Side-chain requirements of a minibinder directed at a CdiA toxin domain

The target is a bacterial CdiA toxin EC869-like domain-containing protein, with the sequence: MIDRFENGLATSIKSIDLDAATYQSGSTLTRTLNGYVDKVAGFQGRTWAGVRIRGQDITGRALDLAIPHSGSAAQQAIISQTVKYGASRGVTVNVIPFP

The starting design is a 79-residue minibinder: SSAEENARRVGKSFIEFQDIVEANPEKYNAKAAKTRAERRALAREAAKDFIAFLKEKGIDYEGPEEDLVDVFEFIFKRQ

Folding the sequences together gives this model.
């Protein structure tokens, strides 16, 4: 789901708790993060609150991952894979740490 | 913490290593892997090579090998 649309840039924002039990499976985390990329890459528009976004209005795509701590070494490798996968799909993946 | 710094170094090094994998399709020949078992065997080879790559950089990988195998299997499935 797109959370921000500004100047043609469609952005999805996801908060990830790397300590959650479900993310202790490398395959689960990988599928989850790459799935977020796929949803942003495939976004073709919607109408909400009376505003219509059409596919032709989209000039950029981003996924902002709010990840407050580094997690395990394997999880960092998975995040790096997701950034590289995002780039291959035209999606800029931004990893945003919280204090 | 040194564990958090180690994890971040592993993540940065993974990008470099994935480029090496993509540049060496004869060694990491995902297209030749016709079953999941063959794809996982290739992924385990890549995981072991990545751990060795880290060691050459002075980085000790302290996690389960299987987590890395999962990542490389995902990469190779998309080939």
């Amino acid at each position: 789901m797109i959370d921000r649309f500004e100047n043609g840039l469609a952005t999805s924002i996801k908060s990830i708790d790397l300590d959650a039990a479900t993310y202790q499976s490398g395959s689960t985390l990988t599928r989850t993060l790459n799935g977020y990329v796929d949803k942003v890459a495939g976004f073709q528009g919607r109408t909400w609150a009376g505003v219509r976004i059409r596919g032709q209005d989209i000039t950029g795509r981003a996924l902002d991952l709010a990840i407050p701590h580094s997690g395990s070494a394997a999880q960092q490798a998975i995040i790096s894979q997701t950034v590289k996968y995002g780039a291959s799909r035209g999606v800029t993946v931004n990893v945003i740490p919280f204090p | 913490s040194s564990a958090e710094e180690n994890a971040r170094r592993v993540g940065k090094s993974f990008i470099e290593f994935q480029d090496i994998v993509e540049a060496n399709p004869e060694k990491y020949n995902a297209k030749a892997a016709k079953t999941r078992a063959e794809r996982r065997a290739l992924a385990r080879e890549a995981a072991k090579d990545f751990i060795a790559f880290l060691k050459e950089k002075g980085i000790d990988y302290e996690g389960p090998e299987e987590d890395l195998v999962d990542v490389f299997e995902f990469i190779f499935k998309r080939q």

The site is mostly helical, comprising target residues from Gln24 to Asp38 and from Ala73 to Tyr85, together with the loop from His69 to Ser72. Helix 1 of the binder runs past target Ala73, Ala77, Ser80 and Lys84, while helix 3 reaches from target Gly26 and Ser27 to Gln81 and Tyr85. All structures and binding changes described here are computed, and none is confirmed by measurement. Mutations are in the binder, and each variant is compared with the template, the best design up to that point.

V10Y/D70N/F74H alters binder Val10, which rests on target Ala73; Asp70, which lies against target Gly26 and Ser27; and Phe74, which covers target Thr30, Asn34 and Gln81. The predicted outcome is a loss of affinity. The binder adopts a different pose, with Tyr10 on target Phe98, His74 on target Ser70, and Asn70 without a stable partner. The original fit is apparently disrupted, although no single mutation can be blamed.

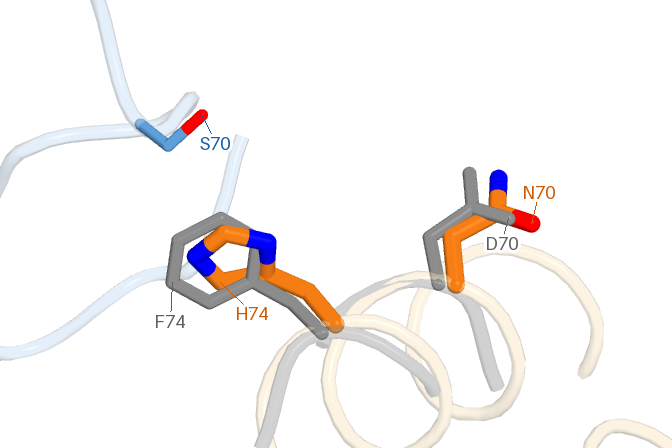
F74H and D70N near target Ser70, with the old binder laid onto the new pose; old side chains are gray, new ones orange and target residues blue. In every panel, a dashed line is a polar contact in that particular model; the text counts only contacts that most of the models share.

Q18I replaces a binder glutamine that leans on target Lys84. Per the model, it probably impairs recognition of the target severely. No reliable pose emerges. Exchanging a flexible amide for a branched hydrocarbon may suit these particular surroundings poorly, but the contacts do not explain the effect.

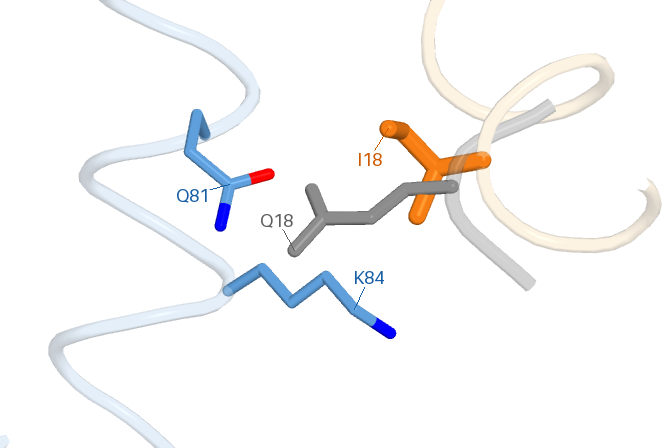
Q18I beside target Gln81 and Lys84.

A7Y/V10W/F74D changes Ala7 and Val10, both against target Ala73, and Phe74, over target Thr30, Asn34 and Gln81. Introducing these mutations is predicted to decrease affinity greatly, and the binder cannot be placed with confidence. Two large rings may crowd target Ala73, while aspartate gives up the broad packing surface of phenylalanine.

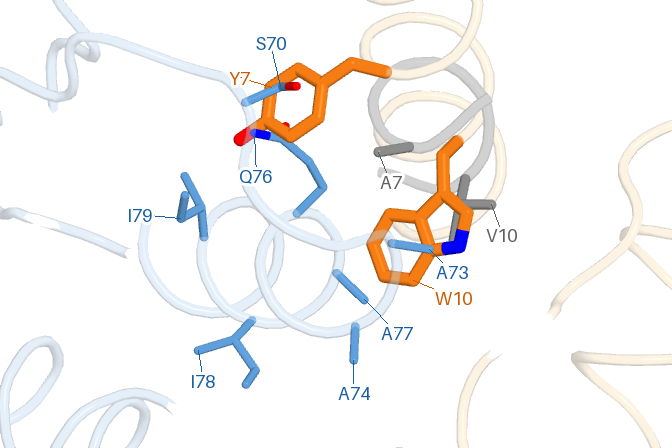
A7Y and V10W, laid onto the template's pose, near target Ser70, Ala73, Ala74 and Gln76 to Ile79.

F14Y/Q18K/F74W involves Phe14, which lies across target Ala77, Ser80 and Gln81, along with Gln18 at target Lys84 and Phe74 at target Thr30, Asn34 and Gln81. A large loss of affinity is predicted, with no dependable arrangement of the complex. The enlarged rings may not fit, and the new lysine could be repelled by target Lys84.

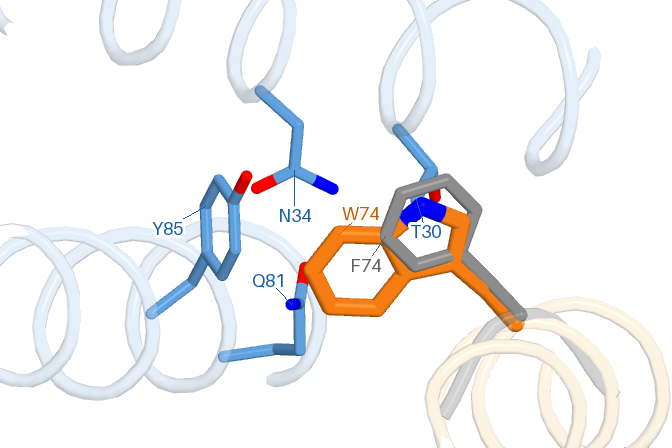
F74W, laid onto the template's pose, with target Thr30, Asn34, Gln81 and Tyr85.

R78P removes an arginine that both hydrogen-bonds to target Tyr85 and packs against it. According to the model, recognition is probably impaired, and the pose becomes uncertain. Proline has neither the reach nor the hydrogen-bond donors of arginine, and it may also distort the end of helix 3.

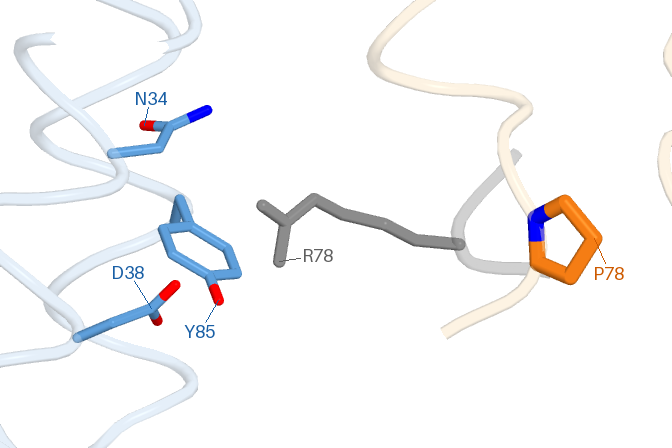
R78P opposite target Asn34, Asp38 and Tyr85.

F14L/I15L/A33V alters Phe14, on target Ala77, Ser80 and Gln81; Ile15, on target Ser80; and Ala33, a loop residue with no steady contact. These mutations leave the predicted affinity about the same. Leu14 keeps the partners of the phenylalanine, Leu15 touches target Ser80 and Lys84, and Val33 stays clear of the target, while binder Glu22 loses its salt bridge to target Lys84. An aromatic ring thus seems dispensable at position 14. The starting design remains the template.

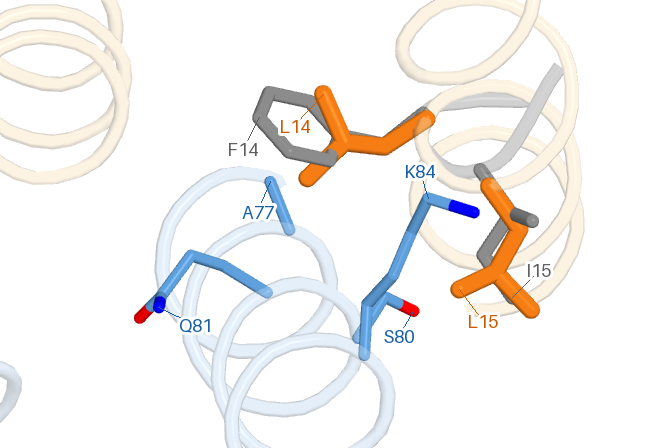
F14L and I15L along target Ala77, Ser80, Gln81 and Lys84.

I75M replaces an isoleucine that sits against target Gln81. The computed outcome is a loss of affinity, and the binder's position is left unresolved. The longer side chain may be awkward to accommodate here, although the contacts give no clear reason.

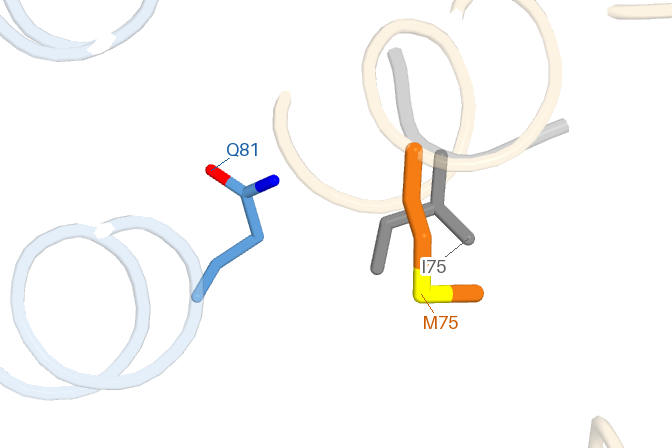
I75M next to target Gln81.

F14M changes only the phenylalanine spanning target Ala77, Ser80 and Gln81. Per the model, it probably enhances recognition greatly. Met14 retains target Ala77 and Ser80 but leaves Gln81, which binder Gln18 now reaches, and binder Ala7 gains contact with target Gln76. A slender, flexible hydrophobic chain plausibly lets helix 1 settle better against the small alanine and serine side chains than a rigid ring does. This variant becomes the template.

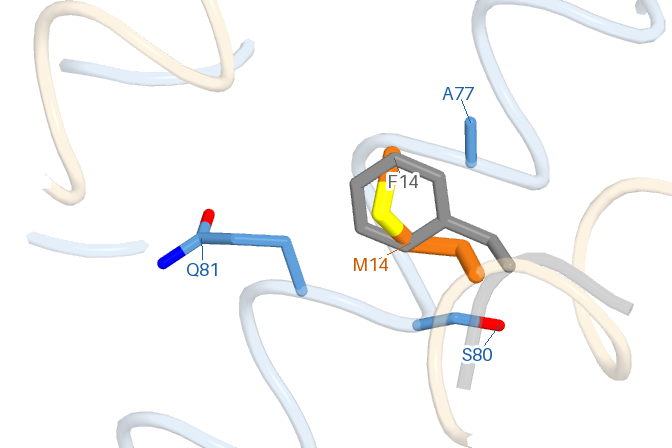
F14M facing target Ala77, Ser80 and Gln81.

V10P replaces the valine resting on target Ala73. Introducing it sharply decreases the predicted affinity, and no convincing complex is obtained. Proline lacks the backbone amide hydrogen that a helix requires, so it probably bends helix 1 immediately before binder Gly11, whose backbone hydrogen-bonds to target Ser80.

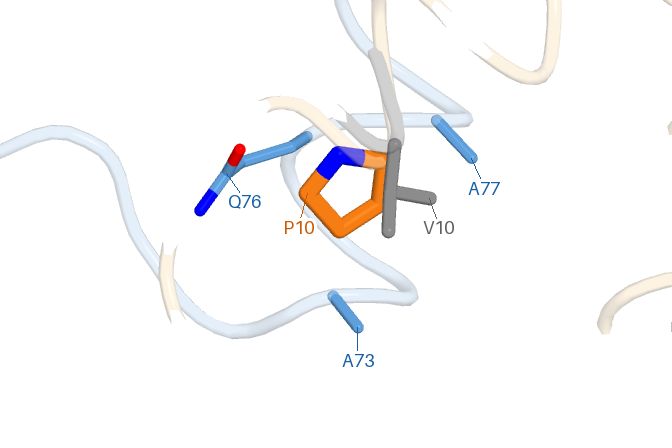
V10P near target Ala73, Gln76 and Ala77.

V71A shortens a helix 3 side chain that presses on target Ile78 and Gln81. The predicted outcome is a gain of affinity. Ala71 only grazes target Thr30, Ile78 and Gln81, but on helix 1, Ala7 gains target Ser72, Met14 reaches target Gln81 and Ile15 gains target Val83. Binder Glu4 releases target Ser70, and binder Phe74 releases target Gln81. The smaller residue, which also favors helix formation, may allow the binder to seat more comfortably. V71A joins F14M in the template.

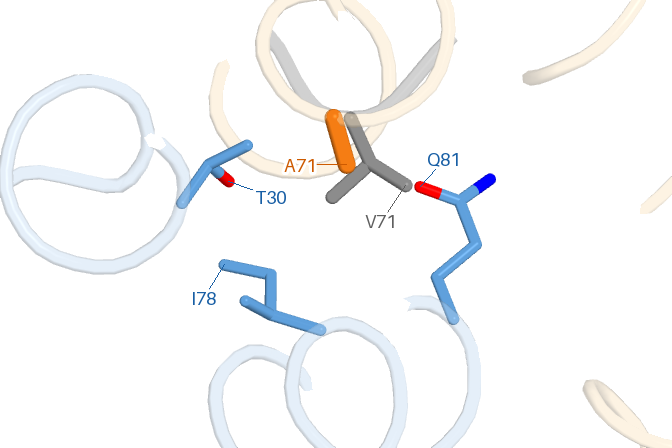
V71A with target Thr30, Ile78 and Gln81.

E4Q/Q18Y/D70L alters Glu4, which brushes target His69 and Ser70; Gln18, which now hydrogen-bonds to target Gln81 and packs on it and Lys84; and Asp70, which lies on target Gly26 and Ser27 and hydrogen-bonds to the latter's backbone. The model indicates that recognition is probably much impaired. Gln4 still brushes target Ser70, Tyr18 keeps only target Lys84, and Leu70 keeps only target Ser27. Binder Asp67 and Phe72 also part from target Ala74 and Gln81, respectively. Leucine's side chain cannot hydrogen-bond to the target's backbone, which may contribute, but the mutations are not separated.

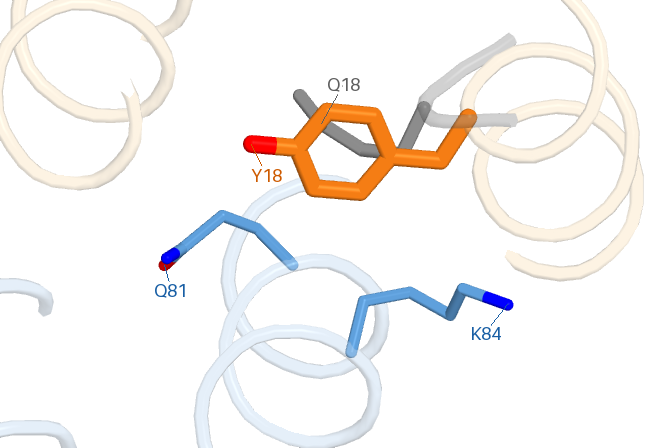
Q18Y beside target Gln81 and Lys84.

Q18I/E73D/I75H changes Gln18, with its contacts to target Gln81 and Lys84; Glu73, which has no lasting contact; and Ile75, now against target Gln81 and Tyr85. Introducing the three is predicted to increase affinity. Ile18 packs on target Gln81 and Lys84 without the hydrogen bond, Asp73 stays off the target, and His75 only just reaches target Gln81. Binder Ala71 now packs on that glutamine, while Met14 and Phe72 withdraw from it. Q18I alone was strongly unfavorable in the starting design, so its effect appears to depend on context, whether the earlier mutations or the accompanying ones. None can be credited individually, and all three enter the template.

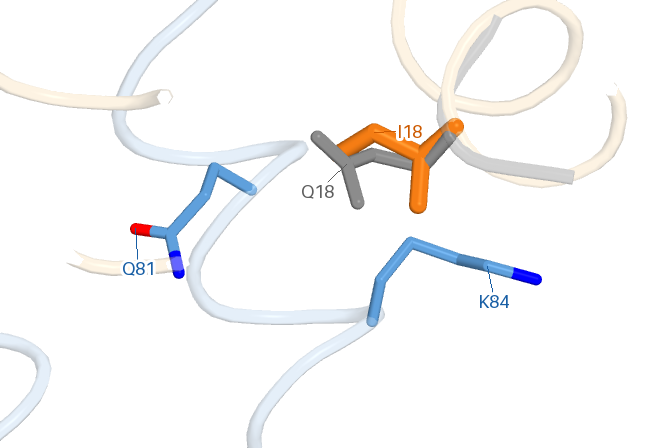
Q18I against target Gln81 and Lys84.

A7W/Y61D/R78L involves Ala7, which skims target Gly71, Ser72, Ala73 and Gln76; Tyr61, on target Ala73 and Ala74; and Arg78, which now forms a salt bridge with target Asp38 while packing on Tyr85. A large loss of affinity is predicted, without a trustworthy pose. Tryptophan may crowd the target's loop, aspartate is a poor cover for two alanines, and leucine cannot pair with an acid.

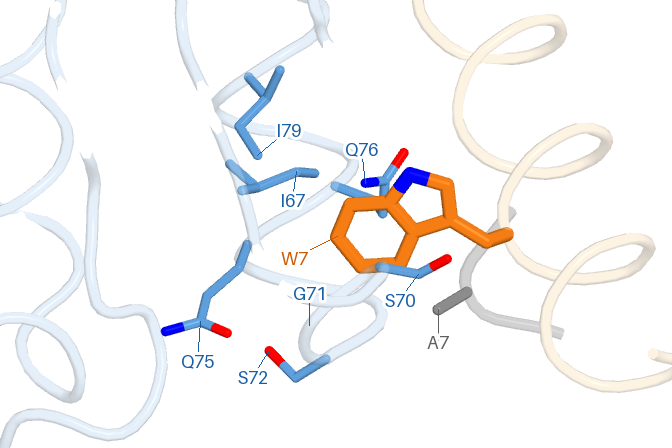
A7W, laid onto the template's pose, among target Ile67, Ser70 to Ser72, Gln75, Gln76 and Ile79.

A7L/I15V/D19E alters Ala7 beside that same loop; Ile15, on target Ser80, Val83 and Lys84; and Asp19, the salt-bridge partner of target Lys84. Per the model, recognition probably suffers badly, and the binder finds no well-defined position. Two of the mutations are conservative, yet even a change of one carbon could loosen packing or misalign a salt bridge. The added bulk at position 7 is another possible cause.

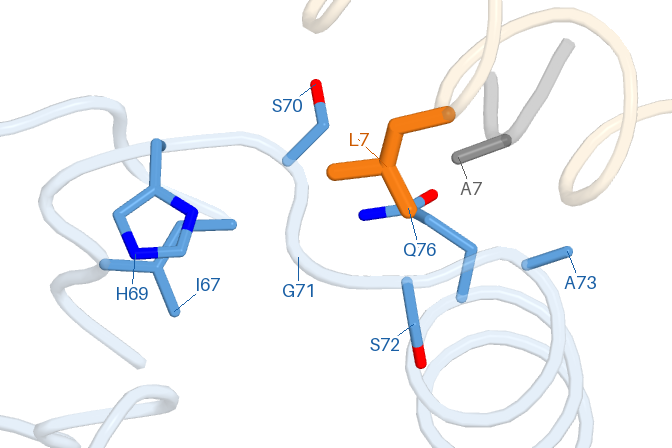
A7L, laid onto the template's pose, near target Ile67, His69 to Ala73 and Gln76.

R8E/I18T/E22R changes Arg8, in slight contact with target Ser70 and Gln76; Ile18, on target Gln81 and Lys84; and Glu22, which just touches target Lys84. These mutations greatly decrease the predicted affinity. Glu8 hydrogen-bonds to target Ser70, Thr18 retains only target Lys84, and Arg22 makes no steady contact. Binder Met14 regains target Gln81, but Ala71 loses it, and binder Asp70 leaves target Gly26. Reduced packing and a positive charge near the target's lysine may outweigh the new hydrogen bond.

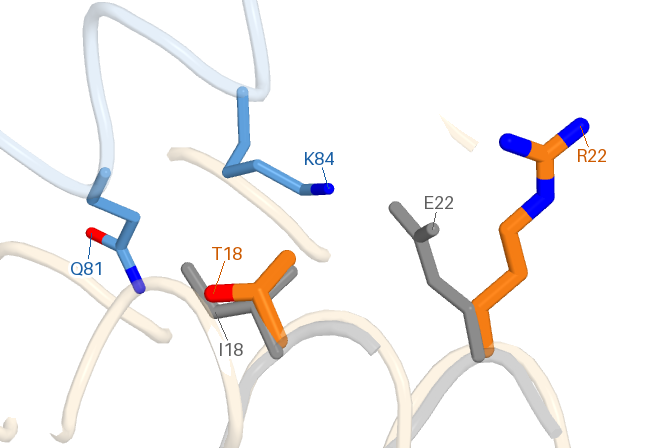
I18T and E22R near target Gln81 and Lys84.

G11T/I18V/H75N alters Gly11, whose backbone hydrogen-bonds to target Ser80; Ile18, on target Gln81 and Lys84; and His75, at the fringe of target Gln81. The computed outcome is a large loss of affinity, with no credible placement of the binder. Glycine lets helices approach closely, so a branched threonine could hold them apart, although the other mutations may share responsibility.

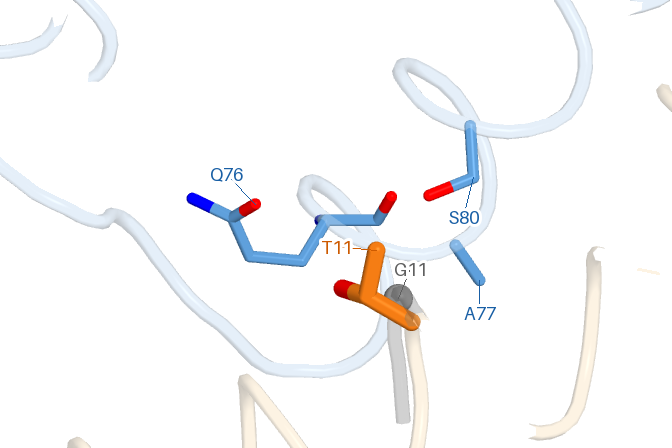
G11T opposite target Gln76, Ala77 and Ser80.

A7I/I18K/D70S replaces Ala7, near target Gly71 to Ala73 and Gln76; Ile18, on target Gln81 and Lys84; and Asp70, on target Gly26 and hydrogen-bonded to the backbone of Ser27. According to the model, recognition is probably severely impaired, and the complex is poorly defined. Crowding at position 7, repulsion from target Lys84 and the shorter reach of serine are all plausible causes.

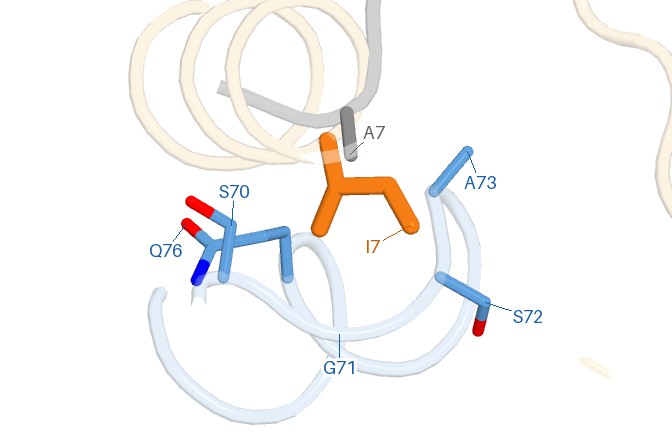
A7I, laid onto the template's pose, beside target Ser70 to Ala73 and Gln76.

The best design overall carries F14M/Q18I/V71A/E73D/I75H. It is predicted to bind far better than the starting design, and its interface is modelled with confidence.

Its sequence is: SSAEENARRVGKSMIEFIDIVEANPEKYNAKAAKTRAERRALAREAAKDFIAFLKEKGIDYEGPEEDLVDAFDFHFKRQ

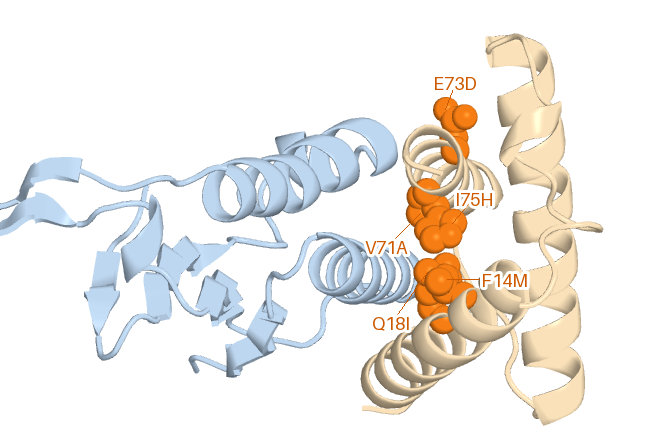
The final complex, with the target pale blue, the binder pale orange and side chains that differ from the start shown as orange spheres.

The predictions favor a helix 1 that lies close to the target. Binder Val10 and the neighboring loop's Tyr61 cover target Ala73, Gly11 brings its backbone to target Ser80, and a flexible methionine at position 14 suits target Ala77 and Ser80. Binder Ile15 and Ile18 supply hydrophobic packing around target Lys84, while Asp19 pairs with its charge; the isoleucine at position 18 is favored only in the company of the other retained mutations. On helix 3, the preferred design places Asp67 and Asp70 at the backbone of target Gly26 and Ser27, a small alanine at position 71 against target Gln81, Phe74 over target Thr30, Asn34 and Tyr85, and Arg78 in a salt bridge with target Asp38.

The predictions argue most directly against proline at binder positions 10 and 78 and, in the starting design, methionine at position 75. They also disfavor larger residues at positions 7 and 11, positive charge near target Lys84, and replacement of binder Asp70 or Phe74, although these cautions rest on variants that carry several mutations at once.